# Mutating a minibinder against 7-cyano-7-deazaguanine reductase

The target was a bacterial NADPH-dependent 7-cyano-7-deazaguanine reductase. Its site consisted mainly of strands and loops, with aromatic and aliphatic side chains lying among charged ones.

Target sequence: MLQFWPRSTRTITDRPRRSHSDMSTLETFPNPQPGRDYEIAIRCPEFTSVCPKTGLPDFGEIRITYVPDARCLELKSLKYYLIDFRNKGIFYEAVTNQILEDLVAACHPRRMTVVGDFSVRGGIATTVTATYPSAHPHRA

Starting binder, 66 residues: GIRVERKGSKFYVYKDGELVLIYDFEKREARMSKSMEKMPFSEQKEIVRRLERGMERDPKFILENQ

All structures and effects on binding were computed, not measured.

In the starting model, the binder's second helix laid Phe41, Gln44, Lys45 and Val48 against target Phe59, while its Glu52 formed a salt bridge with target Arg121. From the binder's sheet, Tyr23 and Arg28 hydrogen-bonded to the backbone of target Thr54 and Lys53, respectively. Each mutant was made from, and compared with, the best design so far, called the parent.

1. I22W, E29D and R31M left the binder's predicted hold on the target looser. In a shifted pose, binder Asp29 gained contact with target Arg7, but Met31 only grazed the target, as the arginine had, and Trp22 found no steady partner. These contacts did not explain the loss, and the parent was kept.

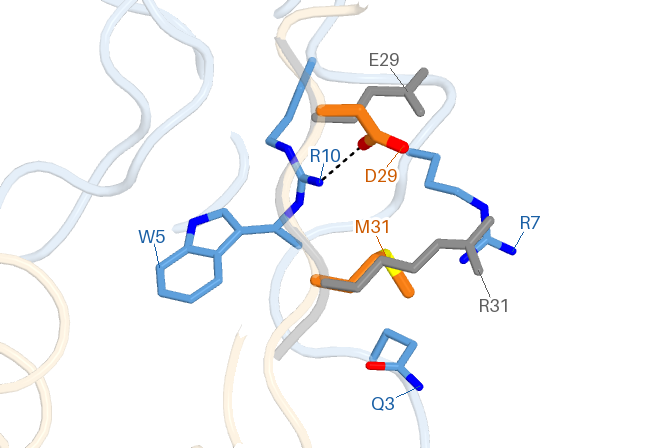
R31M and E29D near target Gln3, Trp5, Arg7 and Arg10, with the old binder laid onto the new pose (old side chains gray, new ones orange, target residues blue). The close-ups each come from a single predicted structure, whose polar contacts are dashed; the description keeps to bonds found in a majority of the models.

2. After L19I, R31Q and E52D, the modelled interface was about as stable as before. Binder strand residues Ile19 and Gln31 settled against target Trp5. On the helix, the shorter Asp52 kept the salt bridge to target Arg121 but lost target Leu56, which binder Leu51 now contacted. Gains and losses may have cancelled, and the parent stayed.

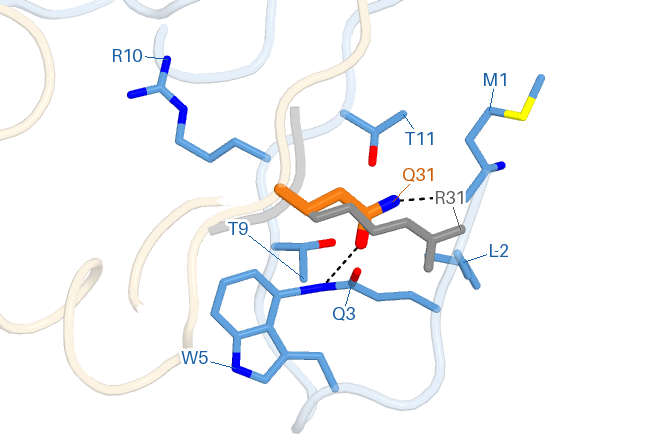
R31Q among target residues including Gln3, Trp5 and Arg10.

3. M36F yielded a binder predicted to grip more firmly, and it became the parent. Neither side chain at this first-helix position made steady target contact, so the effect was probably indirect. The pose shifted, bringing binder Ala30 into a backbone hydrogen bond with target Arg7, and binder Arg31 against target Pro6.

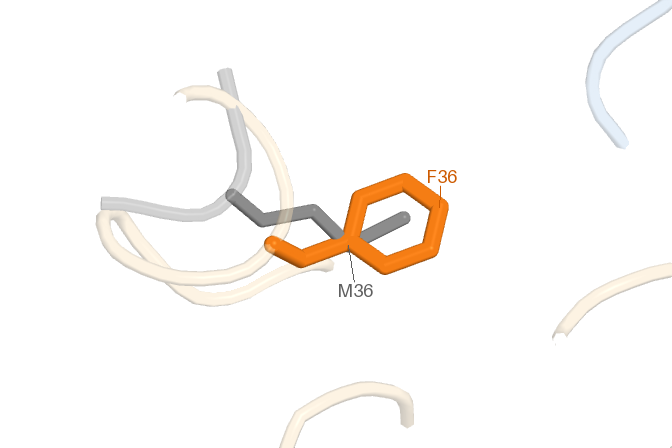
M36F, with no target residue close enough to be drawn.

4. A30S seemed, by computation, to hurt binding and was not kept. On the binder's fourth strand, serine preserved the backbone pairing with target Arg7 and added a hydrogen bond to the backbone of target Gly55. The contacts alone did not account for the decline.

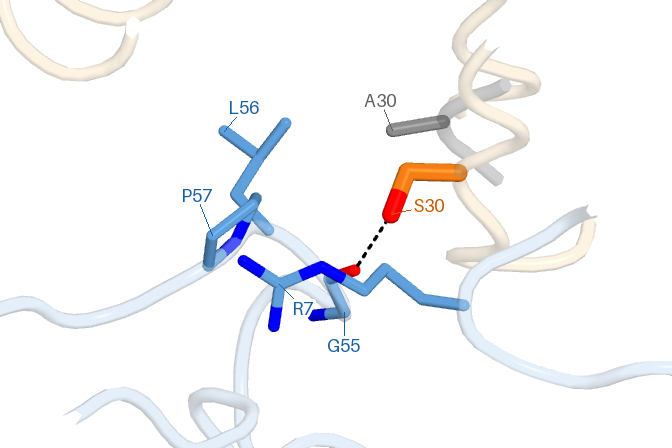
A30S beside target Arg7, Gly55, Leu56 and Pro57.

5. The mutant with S9N and F41Y gained predicted affinity and became the parent. Binder Tyr41 retained the ring's packing against target Glu46, Phe47, Thr48 and Phe59, and added hydrogen bonds to the backbone of target Phe47 and Gly60. Binder Met32 also met target Pro57. Since Asn9 lay in a binder loop without steady contact, the new hydroxyl was the likelier cause, though this mutant did not isolate it.

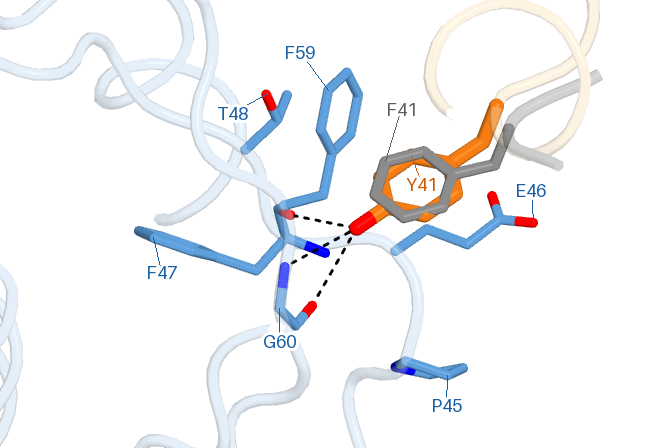
F41Y with target Glu46, Phe47, Thr48, Phe59 and Gly60.

6. Y41P loosened the predicted hold and was discarded. Proline still touched target Glu46 and Phe59 but gave up the tyrosine's other packing and its hydrogen bonds. A new bond from binder Gln44 to target Arg7 apparently could not replace them.

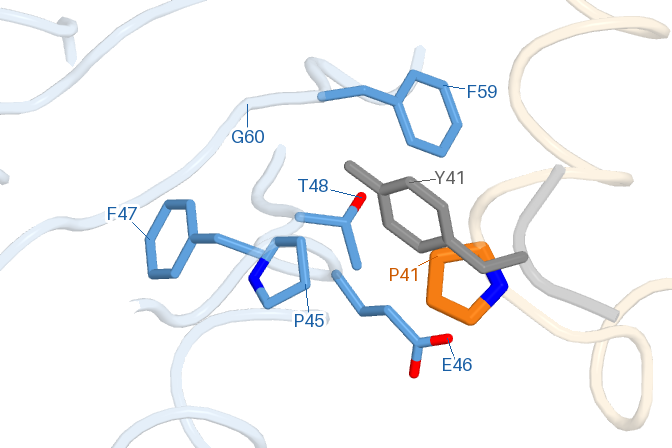
Y41P with target Glu46, Phe47, Thr48, Phe59 and Gly60.

7. R28G and K45R yielded a binder expected to grip less firmly, so the parent stood. Binder Gly28 lost the arginine's hydrogen bond to target Lys53, while Arg45 stayed on target Phe59 but lacked the lysine's bond to target Ser119. The pairing of binder Ala30 with target Arg7 also disappeared, perhaps because glycine made the strand more flexible.

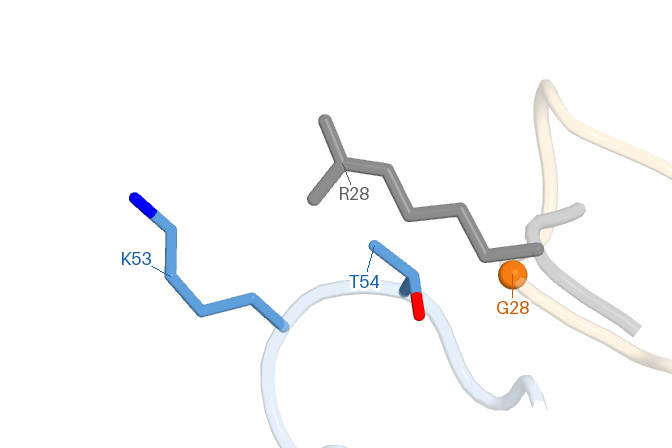
R28G beside target Lys53 and Thr54.

8. With M32F and Y41P, the modelled interface was plausibly less stable, and neither was kept. Binder Phe32 reproduced methionine's backbone bond to target Trp5 and its packing against target Arg7 and Pro57. Binder Pro41 retained only target Glu46, and Arg31 lost target Pro6. The proline, already unfavorable alone, was the probable cause.

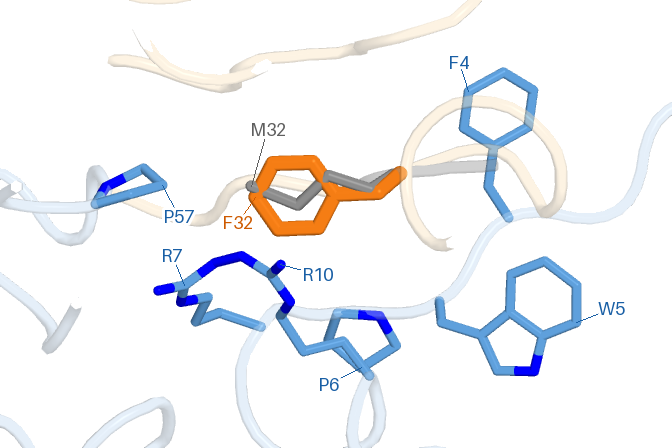
M32F near target Trp5, Pro6, Arg7 and Pro57.

9. Y23E, E29G and R31Q appeared to hurt predicted binding severely and were dropped. Binder Glu23 kept target Leu56 but lost target Thr54, and Gln31 kept target Phe4 but lost Trp5 and Pro6. The pose shifted, and the bonds from binder Arg28 and Ala30 broke. The sheet's attachment seemed broadly disturbed, with no single mutation clearly responsible.

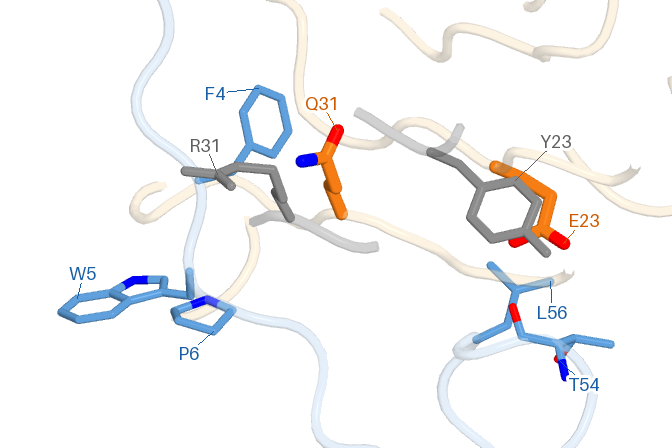
R31Q and Y23E with target Phe4, Trp5, Pro6, Thr54 and Leu56.

10. The mutant with Y23R, V48Q and M55I lost much predicted affinity and was set aside. It could not be placed reliably on the target, so its contacts were unknown. In the parent, binder Tyr23 and Val48 had covered target Leu56, Pro57 and Phe59, a nonpolar patch that may have suited arginine and glutamine poorly.

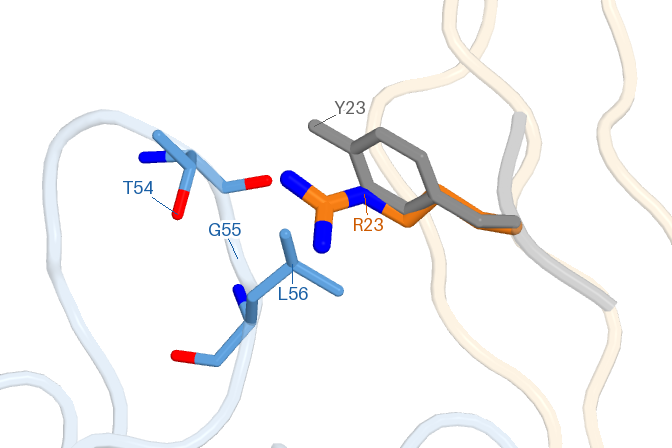
Y23R, laid onto the parent's pose, near target Thr54, Gly55 and Leu56.

11. E29P and K45Q left the predicted hold far looser, and the parent remained. Binder Gln45 still lay on target Phe59 but made no bond to target Ser119. Binder Glu29 had hardly touched the target, yet proline there may have distorted the strand, since neighboring Ala30 lost its pairing with target Arg7.

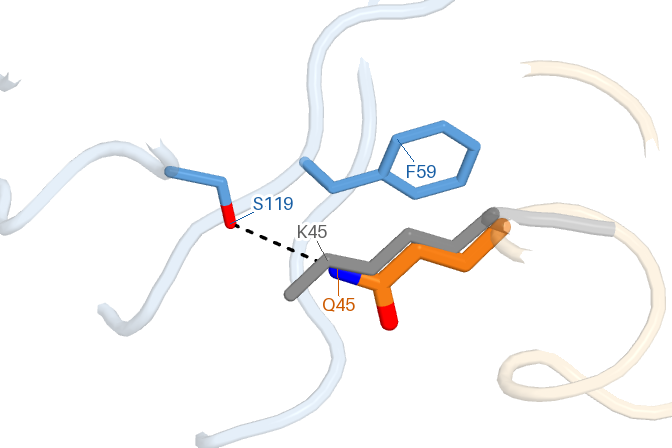
K45Q beside target Phe59 and Ser119.

12. After A30S, M32E and V48Y, the modelled interface was plausibly more stable, and this mutant became the parent. Binder Glu32 kept the backbone bond to target Trp5 and exchanged packing on target Pro57 for salt bridges with target Arg7 and Arg86. Binder Tyr48 extended valine's coverage to target Leu56, Ser30 again bonded to target Gly55, and Gln44 left target Phe59 to bond with Arg86. Because A30S alone had been unfavorable, the gain may have come from charge pairing, the larger ring or the combination.

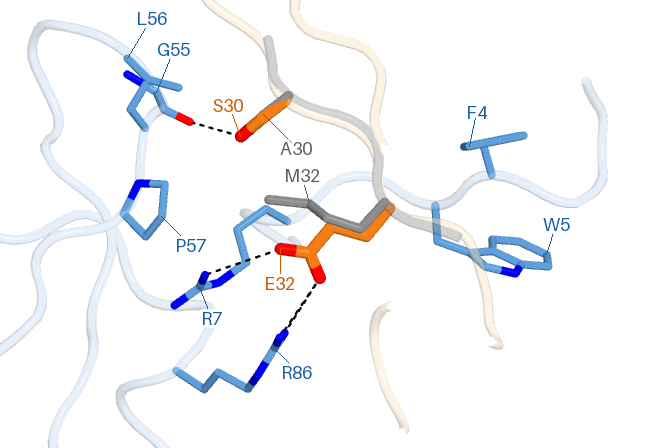
M32E and A30S with target Trp5, Arg7, Gly55, Pro57 and Arg86.

13. Y41F yielded a binder predicted to grip less firmly, so tyrosine stayed. The ring packed against the same residues, but the hydrogen bonds to target Phe47 and Gly60 were gone. This reversal isolated the hydroxyl and supported its proposed role in mutant 5.

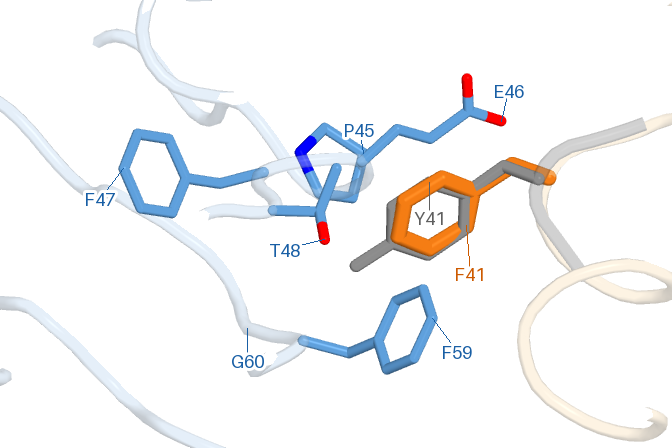
Y41F with target Glu46, Phe47, Thr48, Phe59 and Gly60.

14. K45N seemed to hurt computed binding greatly and was rejected. Like lysine, binder Asn45 contacted target Phe59 and Ser119, so its own contacts offered no explanation. Elsewhere, binder Tyr41 lost target Phe47, and Ser30 lost its bond to target Gly55. The shorter side chain may have subtly changed how the helix sat.

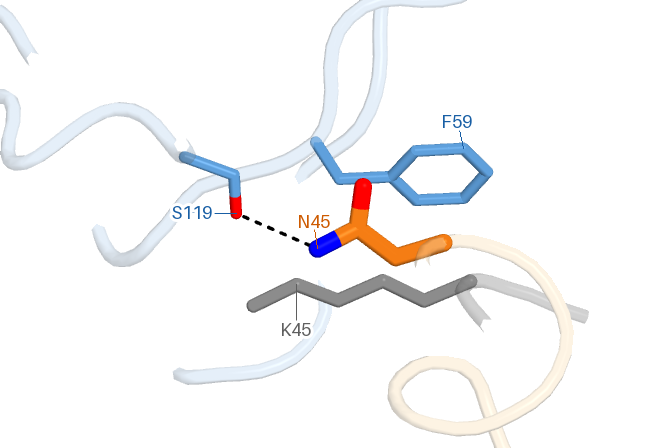
K45N beside target Phe59 and Ser119.

15. The mutant with V20I, S30Y and E52Y suffered a large loss of predicted affinity and was not carried forward. Binder Ile20 remained marginal, while Tyr52 traded the salt bridge with target Arg121 for packing and a bond to the backbone of target Pro57. The pose shifted, and binder positions 30 and 32 lost their backbone pairing with target Arg7 and Trp5, possibly because Tyr30 was too bulky.

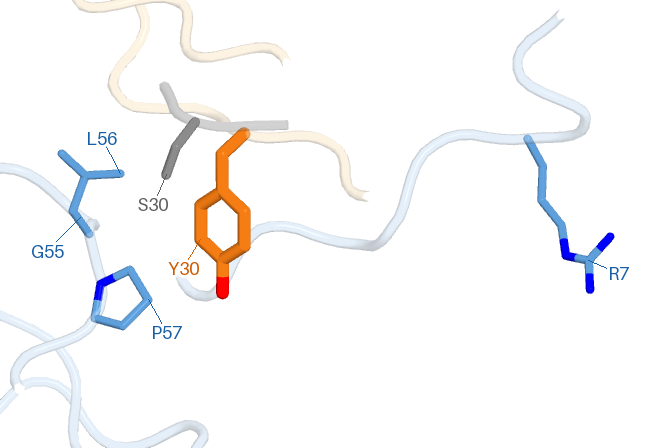
S30Y beside target Arg7, Gly55, Leu56 and Pro57.

16. E32W, L51Y and E52D left the predicted hold far looser and were discarded. No dependable pose emerged. Tryptophan at binder position 32 could not have preserved the salt bridges to target Arg7 and Arg86, and binder Tyr51 may have crowded target Leu56. E52D, tolerated in mutant 2, seemed a less likely cause.

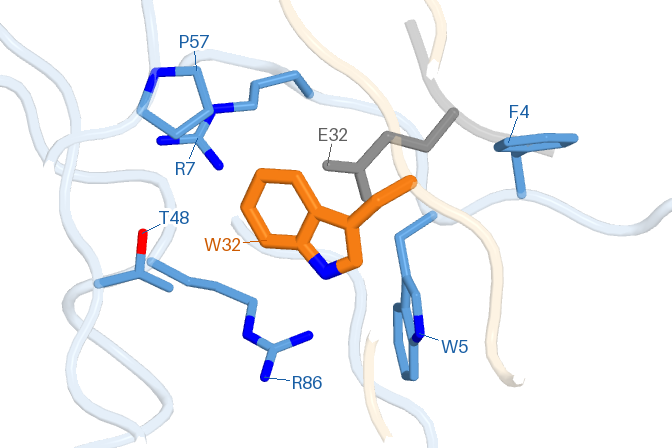
E32W near target Trp5, Arg7, Pro57 and Arg86.

17. After R28G and Y41F, the modelled interface was plausibly less stable, and the parent was retained. Binder Gly28 merely brushed the target and lost the bond to target Lys53, while Phe41 again packed without hydrogen bonding. Y41F had been unfavorable alone, so the glycine's share was uncertain.

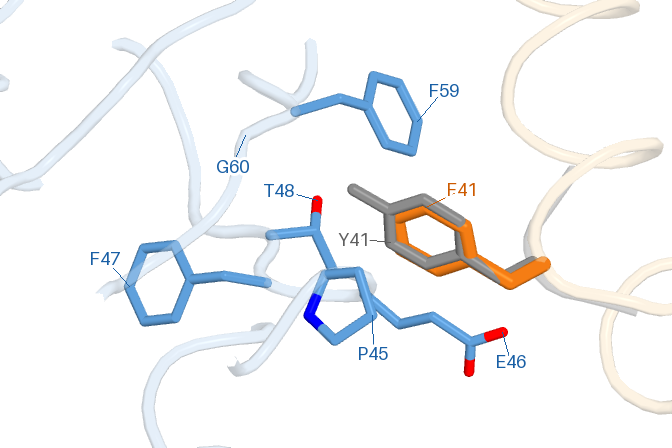
Y41F with target Glu46, Phe47, Thr48, Phe59 and Gly60.

The best design was mutant 12, which carried S9N, A30S, M32E, M36F, F41Y and V48Y and was predicted to bind far better than the starting binder, with a confidently modelled interface.

Final sequence: GIRVERKGNKFYVYKDGELVLIYDFEKRESRESKSFEKMPYSEQKEIYRRLERGMERDPKFILENQ

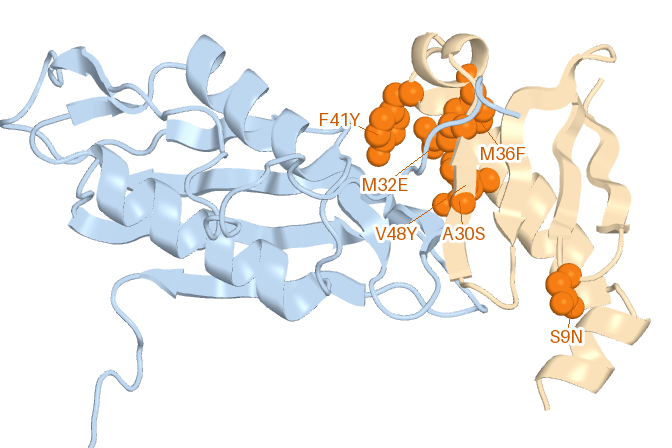
The final complex, with the target pale blue, the binder pale orange and side chains that differ from the start as orange spheres.

The predictions favored a binder that covered target Leu56, Pro57 and Phe59 while hydrogen-bonding to the surrounding backbone. On the binder's second helix, single mutations gave the clearest evidence: position 41 preferred tyrosine, with both ring and hydroxyl, and position 45 preferred the long, charged lysine to asparagine. Aromatic Tyr48 on the nonpolar patch and an acid at 52 facing target Arg121 were supported only by combined mutations. Binder Phe36 helped without steady target contact.

On the binder's sheet, the predictions favored backbone pairing with target Trp5 and Arg7, using a small residue at 30 and, in the best design, glutamate at 32 between target arginines. Binder Tyr23 and Arg28 supplied hydrogen bonds to the target's Lys53–Thr54 loop, and Arg31 lay along target Phe4 to Pro6. They disfavored proline at binder position 41 and, less certainly because other mutations came along, glycine at 28 or 29, proline at 29, a bulky ring at 30 and a charged residue at 23.